Engineer: The target is an ABM domain-containing protein from Chloroflexota. Its site is mostly helical, with adjoining loops, and mixes charged and hydrophobic side chains. The binder is an antibody Fv.

Target: MYLIRRTYKTKPYEAVNVAKLVKEQADMYTSIGHRSECRVYYNNGTNPGDLNRVYLEWTAEVFDNPSRDGNEIPKEIMELGAKYRPLLDTENGASNWIEFWTILD

Starting design: VH: QLQLQESGPGLVKPSETLTLTCTVSGGSVSSSGYAWVWIRQPPGKGLEWIGHIRSFELTNYNPSLKSRVTVSVDTSKNQFSLKLNSVAATDTALYYCARMHYTDKSTGIDIWGQGTLVTVSS VL: QSALTQPASVSGSPGQSITISCTGTSSDIGANNAVSWYQQHPGKAPELMIYKVSNRPSGVSDRFSGSKSGNTASLTISGLQAEDEADYYCSSYDTNFYVVFGGGTKLTVL

A model of the two together, with the target as the first chain:
């Protein structure tokens, strides 16, 4: 069992807006069976730690990628991506990334 | 308690545009996690999904109607609307507005209006 | 995606159990758990009876149950009563975000 996390690095004050768009996108994937139930967070404060982050998490038995070869991405998914992409921080490396965590018993 | 009420003409001439409005009370048309849906039922026939609108103005339409249909939201009036162009006799039906919950926690059309009969006749 | 396939009619006697089938494809019923069932009495709007395959909304009798296997969903009504006589529609959400309805099943209680 894996916990899968995608992290989005946002521009200042944009985390809530990115989180709403990411949540809508994630709910659309889940509604058509392409991904299990997701959770979306953004922080309102940290000490220490990183501000301006959005986290999208779900669990899976295997590594899952909705945009795998042979799948078309629905236009609604791409439209949501186009809405939050300008709100991401592209300064100093990647604006988003994916991690695969092993869940211990 | 959230309620939906359809309004619009009961009679429309062929080739004209049908416009229906659904008023939402006891809740907000802007609430996330919901789609605002138009469904019709020709007399003595089954249910047909027309289209719906969700957050961020995302719309989906029945492919058989897509070229003629528009669904929109007016947040200032707490309403959503159906526009169906170039109507014909086959568009005669009972028209429902409805709310669909589309998250994985609940998926279904849980609130329906009473329906409004629209007759297309010359 | 067009319509889901339901039998045109089913019948049963009071106290019996009946099952209404709803067959779709791997792109709708087989793709997700967004399967719902609606009851419609004559002259009334449809009412949600089952959502997410097997869940009952508050106020719906536990005589109503839902399931699915592969591309086929089923609604079972146990302890059949006269007021269960109605039209029943299944619905699913396909991979293009379209809402798909079945053709409807008329349940007669004999």
């Amino acid at each position: 069992m894996y916990l899968i996390r995608r992290t989005y690095k946002t521009k200042p004050y944009e985390a809530v807006n990115v989180a709403k768009l990411v949540k809508e996108q994630a709910d659309m994937y889940t509604s058509i069976g392409h991904r299990s139930e997701c959770r979306v967070y953004y922080n309102n404060g940290t000490n220490p730690g990183d501000l301006n982050r959005v986290y999208l998490e779900w669990t899976a038995e295997v590594f899952d990628n909705p945009s795998r070869d042979g799948n078309e991405i629905p236009k609604e998914i791409m439209e949501l991506g186009a809405k939050y992409r300008p709100l991401l921080d592209t300064e100093n490396g990647a604006s988003n990334w994916i991690e695969f965590w092993t869940i211990l018993d | 308690q959230l309620q939906l009420q359809e309004s619009g003409p009961g009679l429309v001439k062929p080739s004209e545009t049908l416009t229906l409005t659904c008023t939402v009370s006891g809740g907000s048309v802007s609430s996330s996690g919901y789609a605002w849906v138009w469904i019709r039922q020709p007399p003595g026939k089954g249910l047909e999904w027309i289209g719906h609108i969700r957050s961020f103005e995302l719309t989906n339409y029945n492919p058989s109607l897509k070229s003629r249909v528009t669904v929109s939201v007016d947040t200032s009036k707490n309403q959503f609307s159906l526009k169906l162009n170039s109507v014909a006799a086959t568009d005669t039906a009972l028209y429902y507005c409805a709310r669909m919950h589309y998250t994985d926690k609940s998926t279904g059309i849980d609130i329906w209006g009473q329906g409004t009969l629209v007759t297309v006749s010359s | 995606q067009s319509a889901l396939t339901q039998p045109a009619s089913v019948s049963g006697s009071p106290g019996q159990s009946i099952t209404i089938s709803c067959t779709g494809t791997s792109s709708d019923i087989g793709a997700n758990n967004a399967v719902s069932w609606y009851q419609q009495h004559p002259g009334k709007a449809p009412e949600l009876m089952i959502y997410k395959v097997s869940n009952r909304p508050s106020g719906v009798s536990d005589r109503f149950s839902g399931s699915k296997s592969g591309n086929t969903a089923s609604l079972t009504i146990s302890g059949l009563q006269a007021e269960d006589e109605a039209d029943y529609y299944c619905s699913s959400y396909d991979t293009n975000f379209y809402v798909v309805f079945g053709g409807g099943t008329k349940l007669t209680v004999l």

Analyst: All structures and binding outcomes here are predictions, with no measurements behind them. Numbering is sequential along each chain, and antibody residues are labelled heavy or light. Initially, CDR-H2 covers target L21, M28, E76 and L80, CDR-H3 reaches target E24 and E37, and the light chain sits around target I32.

Engineer: The variant with heavy F56S, heavy L58I and light N32Y binds about as well as the start. True or false?

Analyst: False; it is predicted to bind better and becomes the working design. Heavy S56 trades broad aromatic packing for hydrogen bonds to target E24. Heavy I58 leaves target M28 but adds E76 and K83, while light Y32, in CDR-L1, extends from target I32 to H34. Heavy R54 also gains a salt bridge to target E76. No single swap can take the credit.

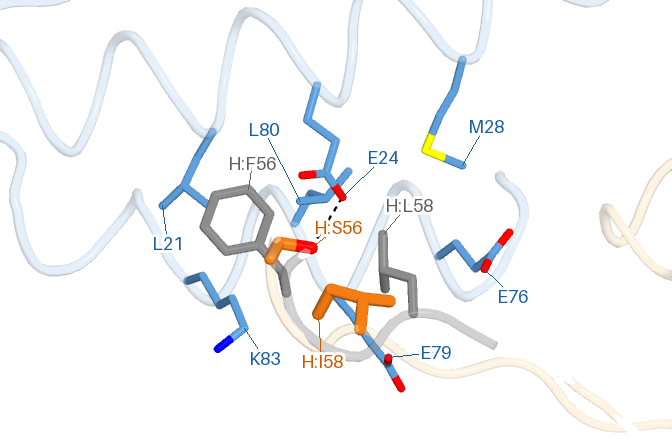
Heavy F56S and L58I near target E24, M28 and L80, with old side chains gray, new ones orange and target residues blue. Dashes in these pictures mark polar contacts in a single prediction; only those that persist from model to model count as bonds in the text.

Engineer: Do heavy D104G and light F97W improve the fit?

Analyst: No, predicted binding is about unchanged, so neither is kept. In CDR-H3, glycine removes a negative charge near target E37 but loosens contact with target T30. In CDR-L3, tryptophan keeps the hydrophobic contacts and adds target I77. The effects may be small or may cancel.

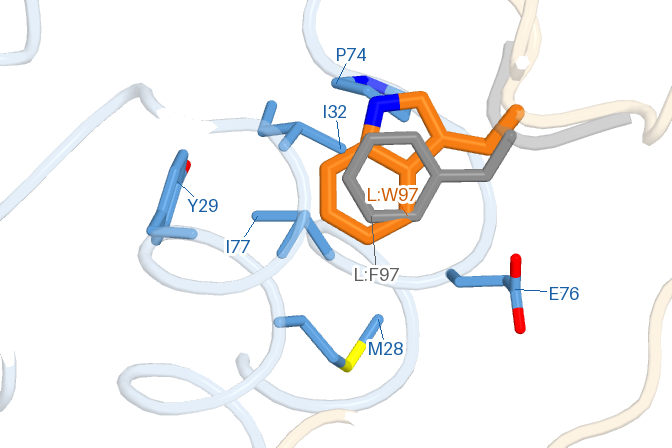
Light F97W among target M28, I32, P74 and I77.

Engineer: With heavy S56F and D104G, is binding tighter or looser?

Analyst: Tighter, by prediction, and both swaps carry forward. Phenylalanine gives up serine's hydrogen bonds to lie against target K20, L21, E24 and K83, and heavy Y102 regains a hydrogen bond to target E24. Burying the ring and removing the acid beside target E37 could both contribute.

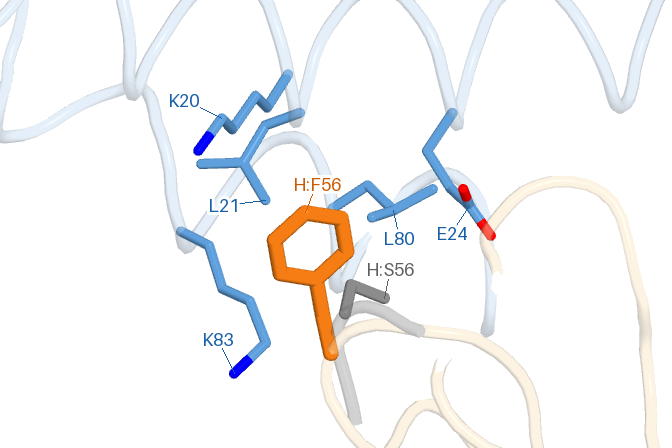
Heavy S56F beside target K20, L21, E24 and K83.

Engineer: Describe the change in predicted affinity from heavy F56S and N60L.

Analyst: It falls sharply, and the working design stands. The variant has no reliable pose, so only the old contacts offer clues. The ring is gone, and leucine cannot supply the hydrogen bond that heavy N60, in CDR-H2, makes to target E76.

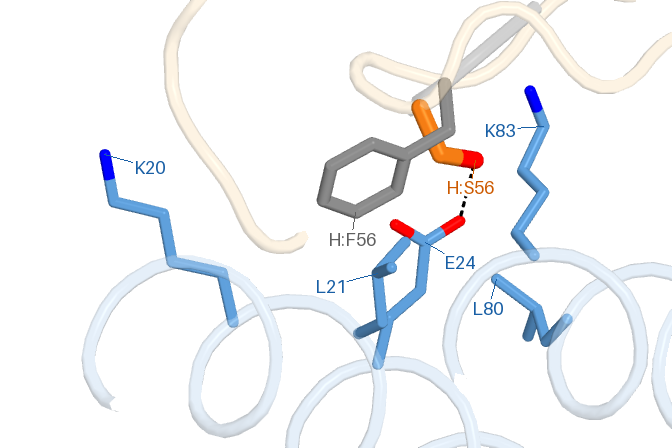
Heavy F56S near target L21, E24 and L80.

Engineer: Does binding rise after heavy F56L, Y102E and K105P?

Analyst: No, computed binding drops steeply, the placement is uncertain, and nothing is kept. Heavy Y102, in CDR-H3, hydrogen-bonds to target E24 and rests against D27 and M28, so glutamate there would probably face repulsion. Leucine offers less surface than phenylalanine. Heavy K105 has no stable contact, though proline could reshape its loop.

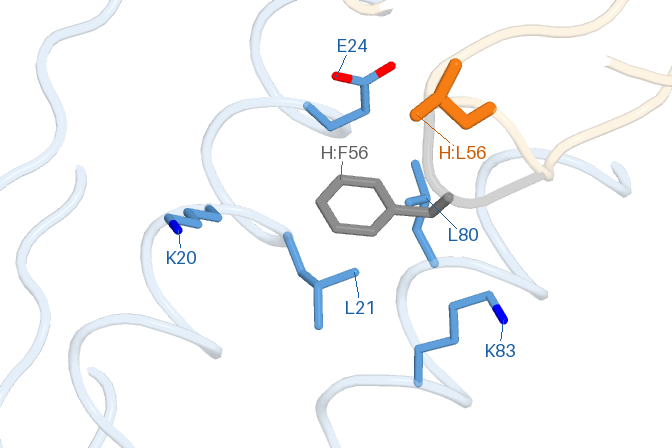
Heavy F56L, overlaid on the working design's pose, near target L21, E24 and K83.

Engineer: Is binding better or worse with heavy R54K and T59R, both in CDR-H2?

Analyst: Far worse, the prediction says, so both are dropped. Heavy R54 lies against target M28 and forms a salt bridge with E76, while heavy T59 makes a backbone hydrogen bond to target K75. Lysine keeps the charge but lacks arginine's flat, branched tip. That might matter, but without a dependable pose the cause stays open.

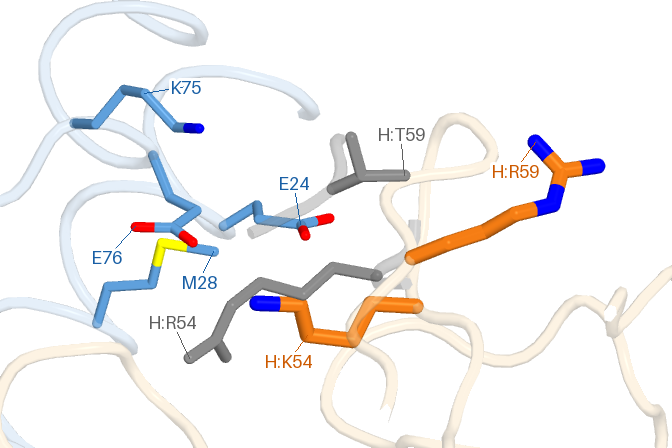
Heavy R54K and T59R near target M28, K75 and E76.

Engineer: Heavy E57G with light F97M binds about as well as the working design. True or false?

Analyst: False; it is expected to bind far worse and is set aside, its pose unresolved. Light F97 nestles among target M28, I32, P74 and I77, a patch that flexible methionine may fill poorly. Heavy E57 makes no lasting contact, but glycine could loosen CDR-H2.

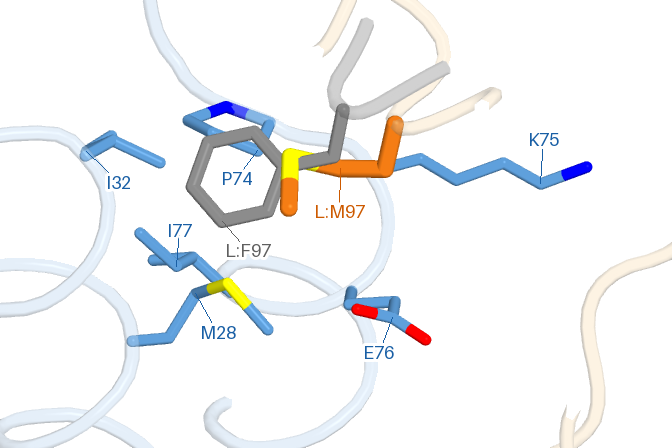
Light F97M among target M28, I32, P74 and I77.

Engineer: Do heavy G104S and T107S improve complementarity?

Analyst: Yes, modelled binding improves, and this becomes the working design. Heavy S104 packs against target T30 and E37, where glycine only grazes the latter. Heavy S107 stays against target S31 and adds a hydrogen bond to its backbone. Small, neutral side chains seem to suit this stretch of CDR-H3.

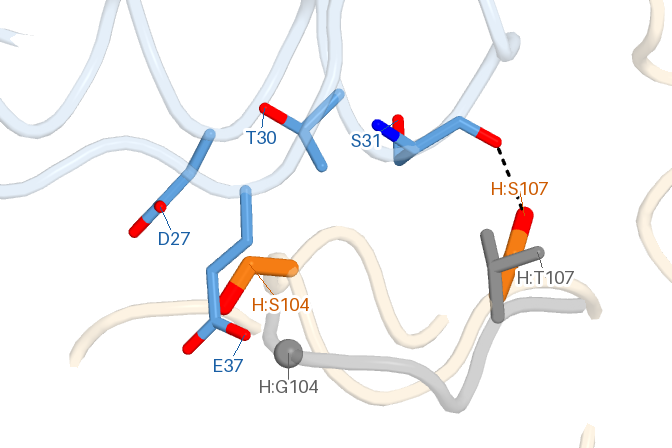
Heavy G104S and T107S beside target T30, S31 and E37.

Engineer: Do heavy R54K, F56S and S107T tighten or loosen binding?

Analyst: They are predicted to loosen it greatly, so the working design holds. Lysine retains the salt bridge to target E76, serine replaces the ring's packing with a hydrogen bond to target E24, and threonine only brushes target S31. Keeping the salt bridge is apparently not enough.

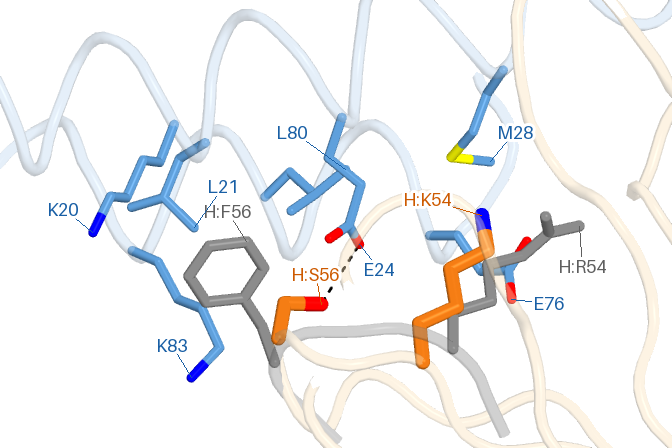
Heavy F56S and R54K near target L21, E24, M28 and E76.

Engineer: How does predicted affinity change with heavy F56Y and Y102R?

Analyst: It falls a long way, and neither swap stays. No trustworthy pose emerges. Arginine might seem suited to target E24 and D27, but it sacrifices the ring that lies against them and M28. The added hydroxyl at heavy 56 may also sit poorly near target L21 and L80.

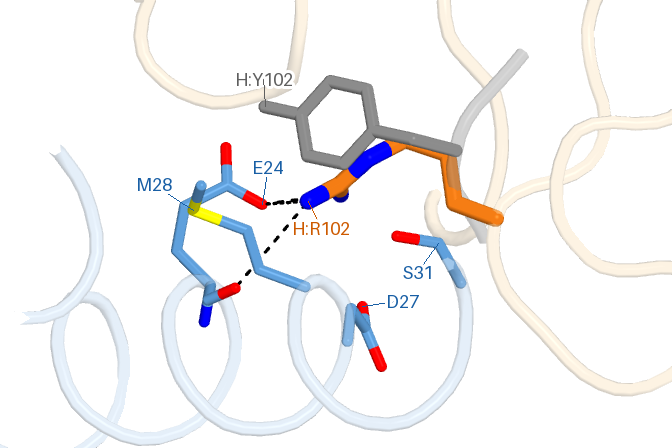
Heavy Y102R beside target E24, D27 and M28.

Engineer: Determine whether binding rises after heavy R54Y and S104K.

Analyst: No, predicted binding falls heavily, so the variant is discarded. Tyrosine cannot form the salt bridge to target E76. Lysine could attract target E37 but may be too long for serine's place beside target T30. Its actual placement is uncertain.

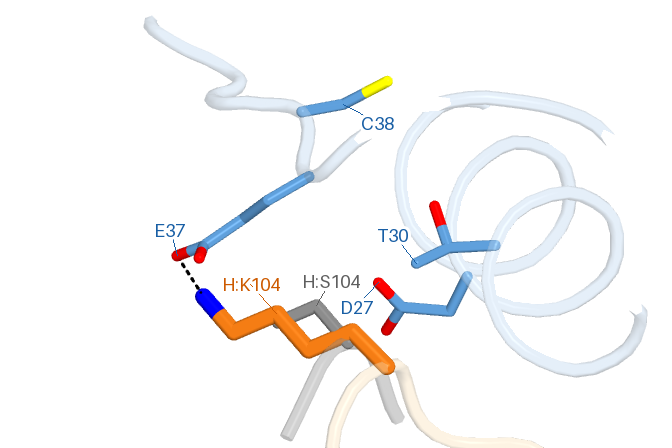
Heavy S104K near target D27, T30 and E37.

Engineer: Is it better or worse with heavy H52A, heavy S107L and light K52Q?

Analyst: Much worse in the prediction, with no settled pose, and none is kept. Each replaced residue makes a hydrogen bond: heavy H52, in CDR-H2, to target E76, heavy S107 to target S31's backbone, and light K52, in CDR-L2, to target T30's backbone. Losing these could hurt, as could leucine's bulk.

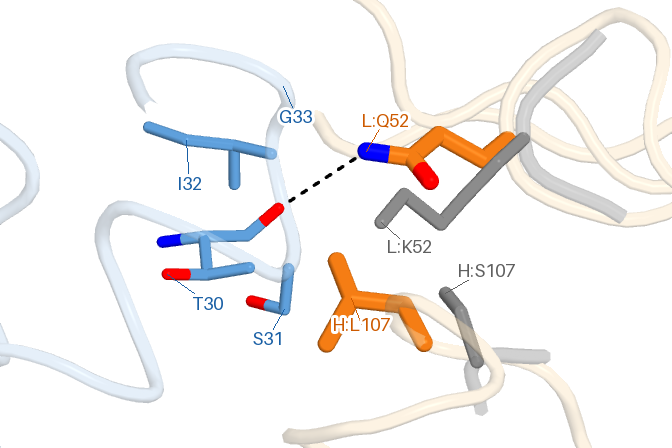
Light K52Q and heavy S107L near target T30, S31 and I32.

Engineer: Heavy R54T, heavy F56T and light T95R leave binding about equal. True or false?

Analyst: False; computed binding is far worse, and the working design stays. The pose is unreliable, but short threonines probably replace neither the salt bridge to target E76 nor the packing around target L21. Light T95, in CDR-L3, only skims target E72 and P74, so that swap's part is unclear.

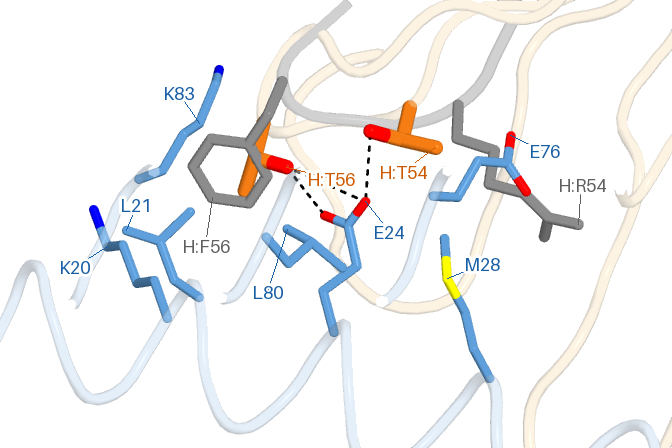
Heavy F56T and R54T near target L21, M28, E76 and L80.

Engineer: Do heavy S55E, heavy S104A and light T95R improve the interface?

Analyst: No, predicted binding worsens, so they are left out. Heavy E55, in CDR-H2, puts a negative charge near target E24, which serine hardly touches. Repulsion is a plausible cause, since alanine retains contact with target T30 and E37, and light R95 merely grazes target P74.

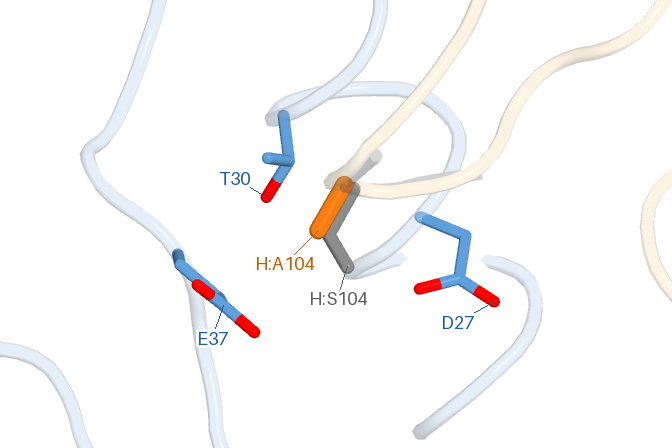
Heavy S104A beside target D27, T30 and E37.

Engineer: Is binding tighter or looser with heavy S106G and S107T?

Analyst: Tighter, as modelled, and both carry forward. The contacts do not explain it. Heavy 106 scarcely touches target S31 either way, and threonine stays against that residue but loses the hydrogen bond. Heavy S104 and light K52 also lose contact with target T30. Glycine might ease the loop's shape.

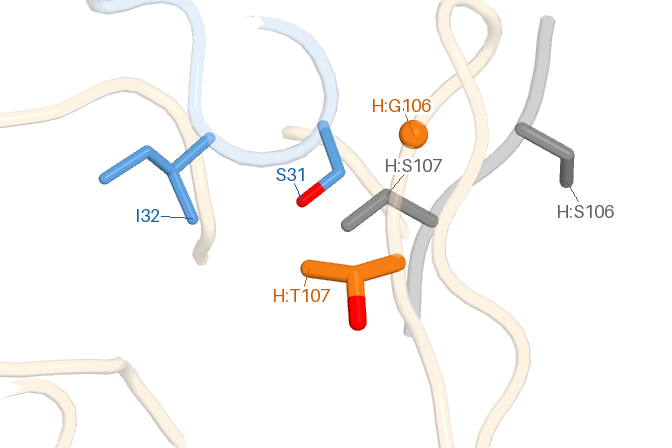
Heavy S107T and S106G near target S31 and I32.

Engineer: Which design ranks best overall?

Analyst: That last variant, predicted to bind far better than the start, with a confidently modelled interface. Its net swaps are heavy L58I, D104S and S106G, plus light N32Y.

Final design: VH: QLQLQESGPGLVKPSETLTLTCTVSGGSVSSSGYAWVWIRQPPGKGLEWIGHIRSFEITNYNPSLKSRVTVSVDTSKNQFSLKLNSVAATDTALYYCARMHYTSKGTGIDIWGQGTLVTVSS VL: QSALTQPASVSGSPGQSITISCTGTSSDIGAYNAVSWYQQHPGKAPELMIYKVSNRPSGVSDRFSGSKSGNTASLTISGLQAEDEADYYCSSYDTNFYVVFGGGTKLTVL

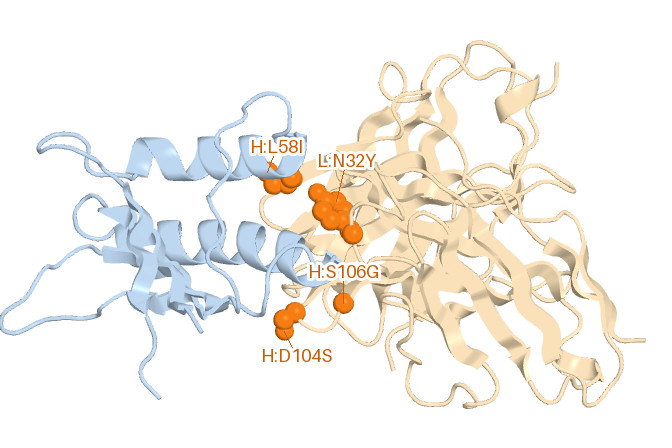
The final complex, with the target pale blue, the binder pale orange and side chains that differ from the start as orange spheres.

Engineer: What does this target want from a binder?

Analyst: The predictions favor aromatic packing: heavy F56 against target L21 and L80, heavy Y102 against target E24 and M28, and light F97 among target M28, I32 and I77. Heavy I58 and light Y32 extend that surface. Target E76 takes a salt bridge from heavy R54 and hydrogen bonds from heavy H52 and N60. Heavy 104, 106 and 107 fare best small and neutral.

They disfavor acids near target E24 or E37, bulk beside target T30 and S31, and replacing the partners of target E76. Aromatic rings are generally best retained, although one variant improves without heavy F56. Every variant combines swaps, so each preference remains an inference.